Editing an antibody Fv against a PASTA domain-containing protein

The target is a PASTA domain-containing protein from the Bacillus cereus group, possibly a single domain of it. The site is a patch of beta strands and neighbouring loops. All structures and effects on binding described here are computed, not measured.

Target sequence: QVPKATEQTLKSDRVFLVGDKPTMPNIQGWALRDVMNLAKTLQLNLKPSGTGYVTEQSVAEGTLLQPGTELGVTLVPPLEPQQEAEKP

Starting antibody Fv: VH: EVQLVESGGGLVQPGGSLRLSCAASGFTINDYRIHWVRQAPGQGLEWVAYINPSISFKSYADSVKGRFTISADTSKNTAYLQMNSLRAEDTAVYYCARDLGPTRVPYSYAAFEYWGQGTLVTVSS VL: DIQMTQSPSSLSASVGDRVTITCRASQSIDNYLAWYQQKPGKAPKLLIYSASKLQSGVPSRFSGSRSGTDFTLTISSLQPEDFATYYCQQDNLAFNTFTFGQGTKVEIK

Folding the sequences together gives this model.
Amino acid sequence: QVPKATEQTLKSDRVFLVGDKPTMPNIQGWALRDVMNLAKTLQLNLKPSGTGYVTEQSVAEGTLLQPGTELGVTLVPPLEPQQEAEKP
Amino acid sequence: EVQLVESGGGLVQPGGSLRLSCAASGFTINDYRIHWVRQAPGQGLEWVAYINPSISFKSYADSVKGRFTISADTSKNTAYLQMNSLRAEDTAVYYCARDLGPTRVPYSYAAFEYWGQGTLVTVSS
Amino acid sequence: DIQMTQSPSSLSASVGDRVTITCRASQSIDNYLAWYQQKPGKAPKLLIYSASKLQSGVPSRFSGSRSGTDFTLTISSLQPEDFATYYCQQDNLAFNTFTFGQGTKVEIK
């Protein structure tokens, strides 16, 4: 089970700026490692709870971010492995 | 004993506003997800919104996004549903409900074990 | 949003009958499906969670099962108190929304 949309989002560097300050993306479905990378880049204080993939975030999408902002996330286990569709 | 008591329902004109309350006892609402579910007369159940008060996370059904706001006041052990821009199709009995287990315990299930008695909201000219 | 398609919308049955109600999810929800019973004028009551686990205090004649995205509630021998409306609900926290099926009314024949 892979959060493919989340991985593509991270590779595209999808953080919006308002002026020179970043805003919080919607991180639902992100793996913890991707949230950790975001937090390192934006100097956020990450507070994860649970395991797996993000379902809840304490900082709403669109909120201006500053270094030191606390970001709480709830993680839940991945969905059952879908057999990755072999190309039809 | 776990109890949820809704209040604040009533008759309101289209475009109006109303705030529902869900007073909880027997547990601390900060430890649980609290949901609102509504049921129009003669119709089925429709999930409306939930809040995880411990991290202030909120989620809404598409039918109410932008018009309804869920909130919680932990000092009063009460959740609220602020309903704005009400429409006739919002007419329903509104229930609050608590899911199975506290947010701090690892689990994947969010079935609604405890429900209030419901409060009726009527949106009519 | 996850859509839950429940069938039938109503059925008539006699005491002692075996009753089967089905619910189909529009995509995988794992086994995170709950079943509720609701009688007129009352709040719903949780029967089954996690597709097949019986809630405390619910009679063993109720059971749930899953095959892929298809879920079934079975009442093995219908009792007079079982005439009610039944709802399925997807409750997978990963989606952070919690959609109900349309309901199935079980009436006395």
């Amino acid at each position: 089970q892979v959060p493919k949309a989340t991985e593509q989002t991270l590779k595209s560097d999808r953080v919006f700026l308002v002026g020179d300050k970043p805003t919080m993306p919607n991180i639902q479905g992100w793996a913890l490692r991707d949230v950790m990378n975001l937090a390192k880049t934006l100097q956020l204080n990450l507070k994860p709870s649970g395991t797996g993939y993000v379902t809840e975030q304490s900082v709403a999408e669109g909120t201006l971010l500053q270094p030191g902002t606390e970001l709480g996330v709830t993680l839940v286990p991945p969905l059952e492995p879908q057999q990755e569709a072999e190309k039809p | 004993e776990v109890q949820l008591v809704e209040s604040g329902g009533g008759l309101v004109q289209p475009g109006g506003s109303l705030r529902l309350s869900c007073a909880a006892s027997g547990f601390t609402i900060n430890d649980y997800r609290i949901h609102w579910v509504r049921q129009a007369p003669g119709q089925g159940l429709e999930w409306v919104a939930y809040i995880n008060p411990s991290i202030s996370f909120k989620s809404y059904a598409d039918s109410v996004k932008g018009r309804f706001t869920i909130s919680a006041d932990t000092s009063k052990n009460t959740a609220y549903l602020q309903m704005n821009s009400l429409r006739a199709e919002d007419t329903a009995v509104y229930y609050c409900a608590r899911d199975l287990g506290p947010t701090r315990v690892p689990y994947s299930y969010a079935a609604f074990e405890y429900w209030g008695q419901g409060t009726l909201v009527t949106v009519s000219s | 949003d996850i859509q839950m398609t429940q069938s039938p919308s109503s059925l008539s049955a006699s005491v002692g009958d075996r009753v089967t109600i089905t619910c189909r999810a529009s995509q995988s929800i794992d086994n995170y499906l709950a079943w509720y019973q609701q009688k007129p004028g009352k709040a719903p009551k949780l029967l089954i969670y996690s597709a097949s686990k019986l809630q405390s205090g619910v009679p063993s004649r109720f059971s749930g099962s899953r095959s892929g995205t298809d879920f079934t509630l079975t009442i093995s021998s219908l009792q007079p108190e079982d005439f009610a409306t039944y709802y399925c609900q997807q409750d997978n926290l990963a989606f952070n929304t919690f959609t109900f099926g349309q309901g199935t009314k079980v009436e006395i024949k």

Numbering is sequential along each chain; binder residues are marked heavy or light, and unmarked residues belong to the target. Initially, the heavy chain surrounds E56: heavy R33 forms a salt bridge, heavy Y50 and heavy N52 make hydrogen bonds, and heavy I55 and heavy F57 pack against it. CDR-L3 meets Q28, T55, V76 and L79, while light R66, in the framework, pairs with E80.

The first variant combines heavy S108→A, light D30→Q and light A94→G. The serine grazes P77, the aspartate hydrogen-bonds to the E80 backbone, and the alanine's backbone bonds to Q28. The set is predicted to be very harmful. No reliable complex emerges, so contacts cannot identify the cause, although glycine may loosen CDR-L3.

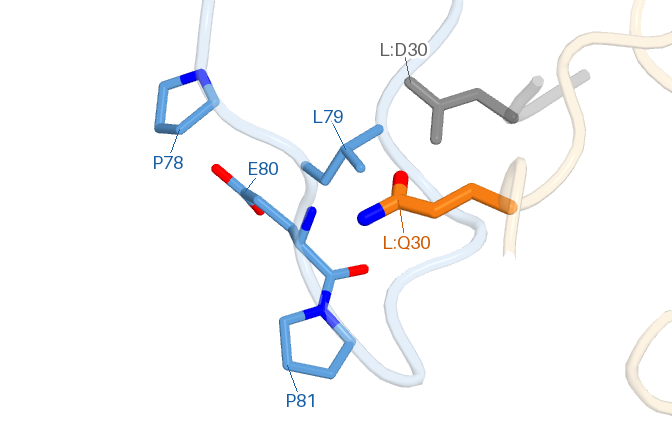
Light D30→Q beside P78, L79, E80 and P81, with the old side chain gray, the new one orange and target residues blue. These views use one predicted model apiece and draw its polar contacts as dashes; the description keeps to bonds found in a majority of the models.

Light D30→G, made alone, removes the CDR-L1 aspartate that bonds to the E80 backbone while lying near that residue's negative charge. This edit is predicted to be helpful and is carried forward. Glycine only brushes L79 and E80, the pose shifts, and heavy S108 settles against V76. Relief of charge repulsion plausibly outweighs the lost hydrogen bond.

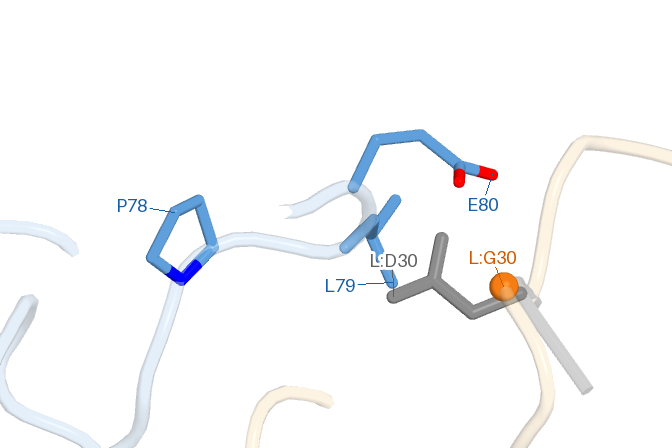
Light D30→G with P78, L79 and E80.

Heavy Y50→F and light Y32→R replace tyrosines that hydrogen-bond to E56 and rest on L79, respectively. Relative to the best design so far, the pair is predicted to be strongly harmful, and its placement is uncertain. Losing the hydroxyl at E56 or putting a charge beside a leucine could each be responsible.

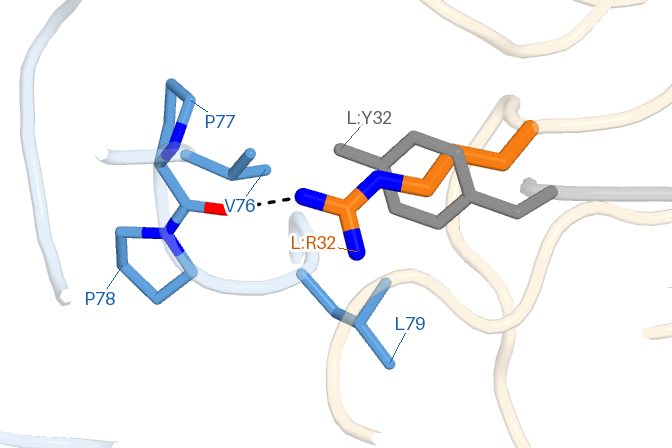
Light Y32→R with V76, P77, P78 and L79.

The next variant carries heavy N52→R, heavy Y109→F and light N96→R. Heavy N52 hydrogen-bonds to E56, heavy Y109 has no stable contact, and light N96 bonds to Q28 and to both the side chain and backbone of T55. A harmful effect is predicted. Heavy R52 gains a salt bridge to E56 and a hydrogen bond to T74, and light R96 keeps the bonds to Q28 and the T55 backbone. However, the pose moves and light R66 loses its salt bridge to E80, which may cost more than is gained.

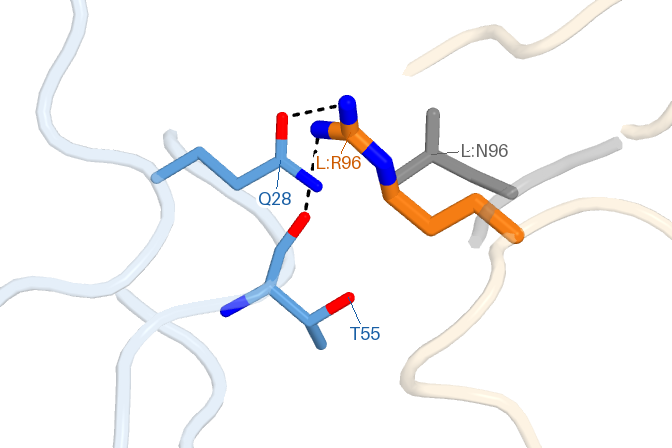
Light N96→R with Q28 and T55.

Heavy S108→F enlarges a CDR-H3 residue that lies against V76. It is predicted to be harmless but brings no gain and is not kept. The ring reaches P77 as well, an extra contact that apparently adds little.

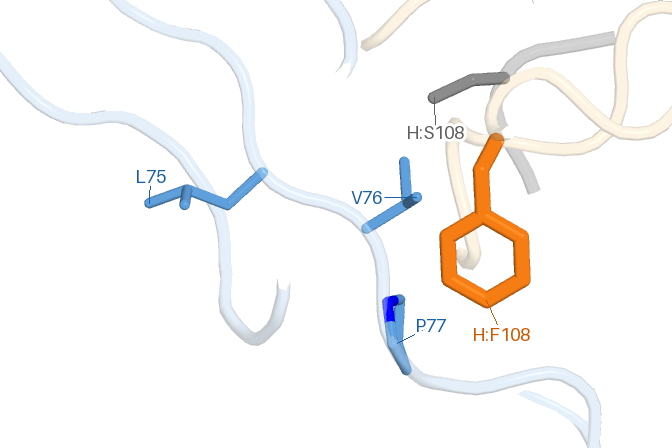
Heavy S108→F with L75, V76 and P77.

Heavy I55→L alters a CDR-H2 residue touching E56 and S58, and comes with light N96→R at the position facing Q28 and T55. Together they are predicted to be helpful, and both enter the best design so far. The leucine additionally reaches G72. The arginine lies along Q28 and bonds to it and the T55 backbone, although the bond to the T55 side chain is lost, as is that between light A94 and Q28. Improved packing may explain the gain, but neither edit can be credited alone.

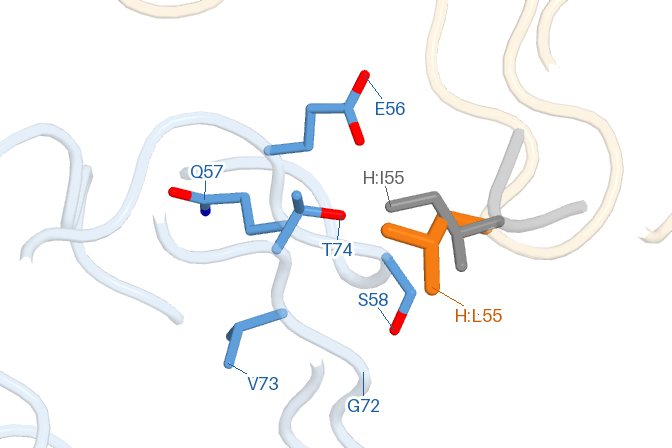
Heavy I55→L with E56, Q57, S58, G72, V73 and T74.

Light R96→Y exchanges that arginine, bonded to Q28 and the T55 backbone, for an aromatic residue. The predicted effect is severely harmful, with no dependable pose. A rigid ring probably cannot reproduce the hydrogen bonds that both asparagine and arginine make here.

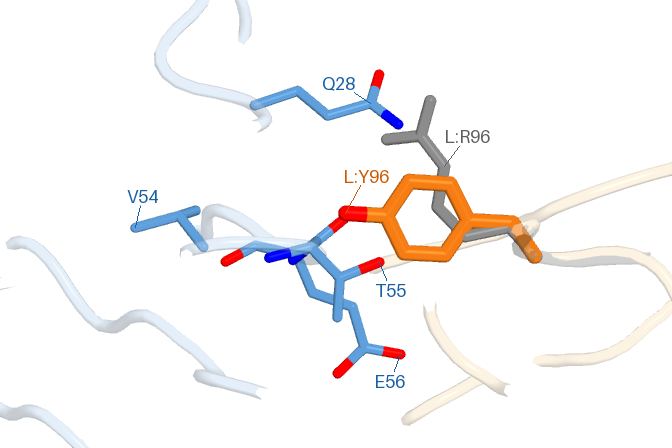
Light R96→Y laid onto the earlier design's pose, with Q28, V54, T55 and E56.

Heavy Y107→T removes a CDR-H3 ring resting on S49 and T74. The change is predicted to be neutral, and tyrosine stays. Threonine only skims T74, suggesting that the ring's packing contributes little.

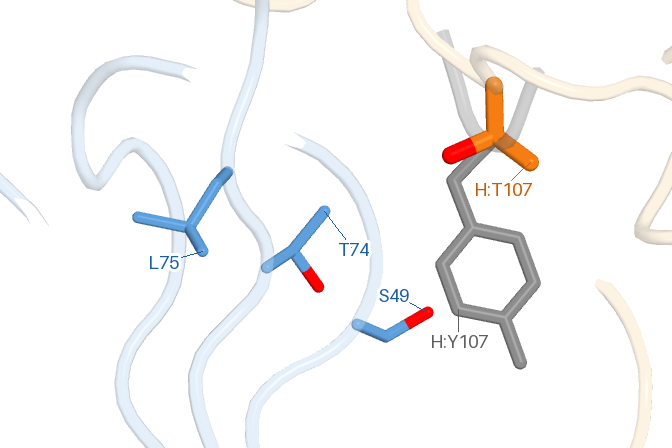
Heavy Y107→T with S49, T74 and L75.

Heavy F57→K is paired with light L93→M. The phenylalanine flanks E56, while the leucine contacts T55 and V76 and bonds to T55 through its own backbone. This combination is predicted to be very harmful and cannot be placed reliably. Two flexible side chains may fit less snugly than the ring and branched chain they replace.

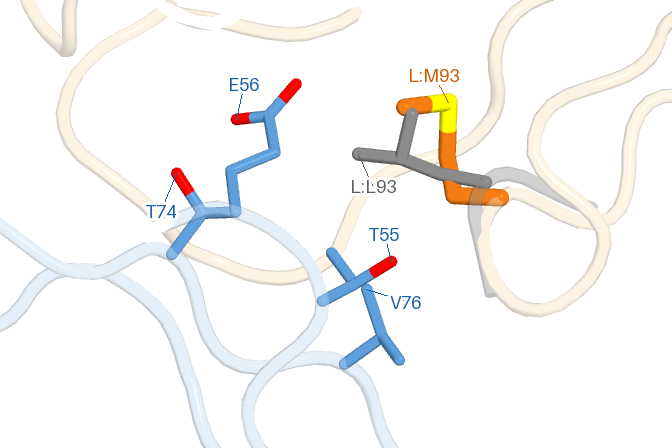
Light L93→M laid onto the earlier design's pose, with T55, E56, T74 and V76.

Heavy Y50→L, heavy F57→W and light S28→G change two aromatic residues contacting E56 and a serine that grazes L79. The prediction is again strongly harmful, without a trustworthy pose. Leucine cannot supply the tyrosine's hydrogen bond, and tryptophan may crowd E56, though these effects are not separated.

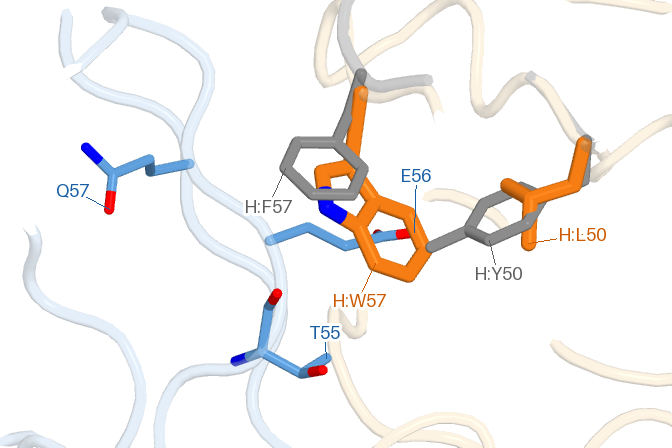
Heavy F57→W and heavy Y50→L laid onto the earlier design's pose, with T55, E56 and Q57.

Heavy R104→S and heavy A110→G in CDR-H3, with light K53→T in CDR-L2, all replace residues lacking stable target contacts. The trio is predicted to be helpful and is adopted. Of the new residues, only the serine even brushes the target, at S49. In a shifted pose, heavy P106 meets G50 and light S28 packs against and hydrogen-bonds to E80, while heavy S108 and light Y32 lose their packing on V76 and L79. The benefit seems indirect, perhaps arising from altered loop shape or reduced positive charge.

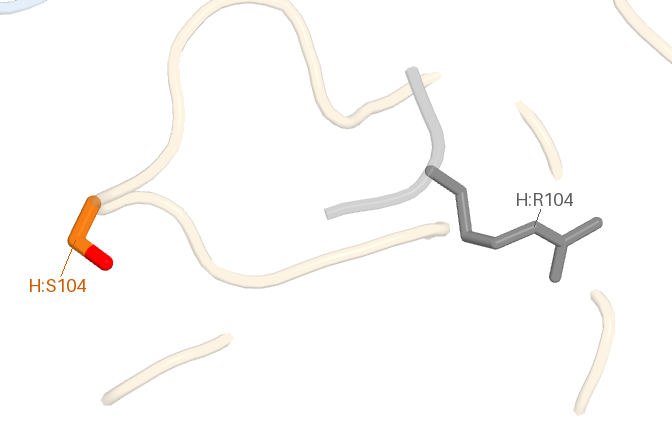
Heavy R104→S, with the old binder laid onto the new pose and no target residue near enough to draw.

Heavy Y107→T recurs in this new background, where the tyrosine only grazes V76. It is predicted to be harmless, without benefit, and is left out. Threonine makes no lasting contact and light S28 loses its packing on E80; neither loss seems important.

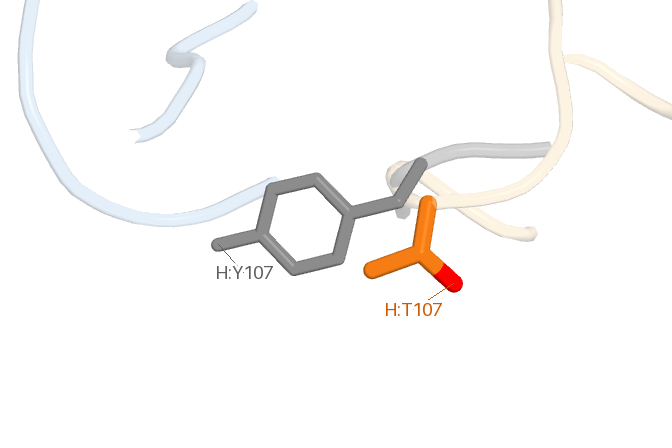
Heavy Y107→T, with the old binder laid onto the new pose and no target residue within drawing range.

Heavy I29→L changes a CDR-H1 residue without a steady target partner, and heavy T103→V a CDR-H3 residue that skims S49. Essentially no change is predicted, and neither is retained. Valine skims S49 too, and light S28 again loses its packing on E80. Such conservative, peripheral edits probably leave the main interface intact.

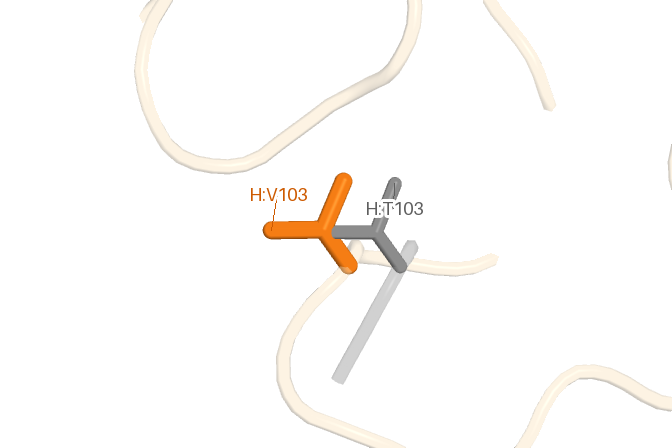
Heavy T103→V, with no target residue close enough to show.

Heavy N52→Q lengthens an amide bonded to E56, while light L93→M replaces the leucine now nestled against T55, E56 and V76. The pair is predicted to be severely harmful, and no credible pose results. Glutamine may misplace the hydrogen bond. Methionine is also suspect, being shared with an earlier harmful variant, but neither variant isolates it.

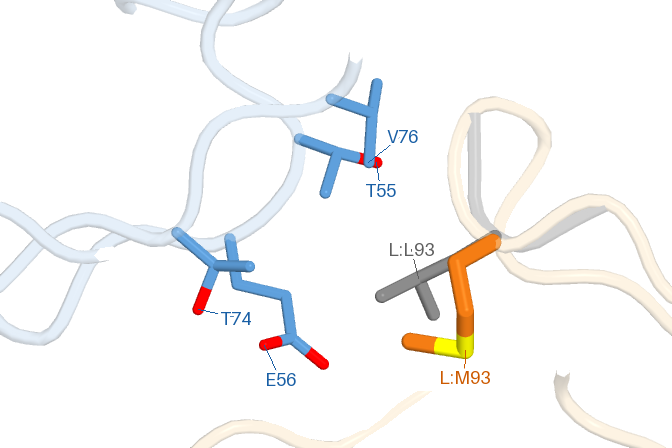
Light L93→M superimposed on the earlier design's pose, beside T55, E56, T74 and V76.

Heavy Y50→R replaces the tyrosine that bonds to and packs against E56, and light R96→N reverts the arginine lying along Q28. This variant is predicted to be very harmful. The pose shifts; heavy R50 forms a salt bridge with E56, and light N96 bonds to Q28 and the T55 backbone. Both positions lose their packing, which suggests that polar partners alone do not make up for a close fit.

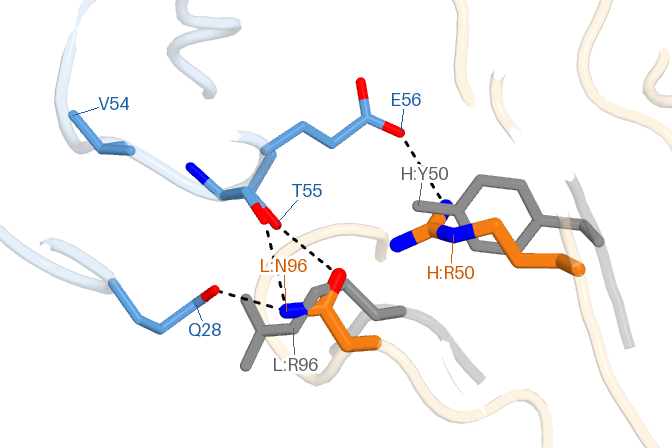
Light R96→N and heavy Y50→R with Q28, V54, T55 and E56.

Light F95→R puts a charge where a CDR-L3 ring leans on L79. The edit is predicted to be neutral and is not adopted. Arginine still packs against L79, presumably through its aliphatic stem. Light Y32 regains L79, and heavy Y107 and light A94 meet V76, while light S28 loses packing on E80; these changes may balance out.

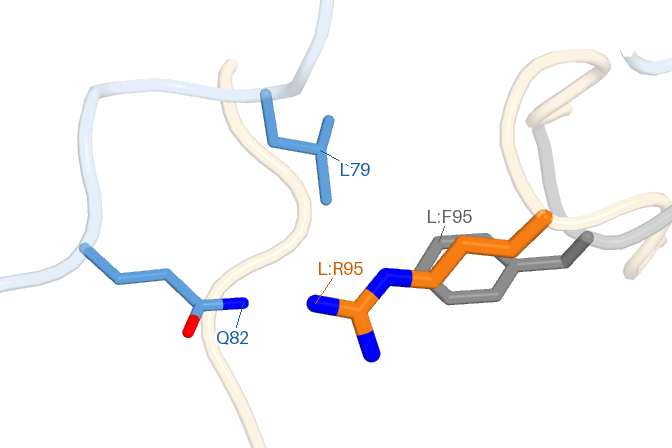
Light F95→R with L79 and Q82.

The best design overall carries heavy I55→L, heavy R104→S, heavy A110→G, light D30→G, light K53→T and light N96→R. It is predicted to bind far better than the start, with a confidently modelled interface.

Final sequence: VH: EVQLVESGGGLVQPGGSLRLSCAASGFTINDYRIHWVRQAPGQGLEWVAYINPSLSFKSYADSVKGRFTISADTSKNTAYLQMNSLRAEDTAVYYCARDLGPTSVPYSYGAFEYWGQGTLVTVSS VL: DIQMTQSPSSLSASVGDRVTITCRASQSIGNYLAWYQQKPGKAPKLLIYSASTLQSGVPSRFSGSRSGTDFTLTISSLQPEDFATYYCQQDNLAFRTFTFGQGTKVEIK

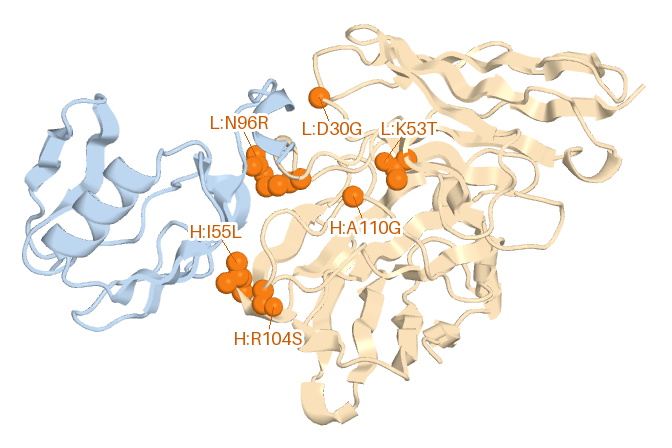
The whole final complex, with the target pale blue, the binder pale orange and side chains that differ from the start as orange spheres.

The predictions favor a binder that encloses E56 with a positive charge at heavy R33, hydrogen bonds from heavy Y50 and heavy N52, and hydrophobic packing from heavy L55 and heavy F57. On the light chain they favor a branched hydrophobe at light L93 over T55 and V76, and a flexible hydrogen-bond donor at light R96 facing Q28 and the T55 backbone. E80 is best served by light R66 and light S28, with glycine instead of an acid at light position 30. Heavy positions 103, 107 and 108 and light position 95 tolerate the replacements tried. The predictions disfavor tyrosine at light position 96 and variants that disturb heavy Y50, heavy N52, heavy F57 or light L93, even to add a salt bridge, although the evidence for those four comes only from combined edits.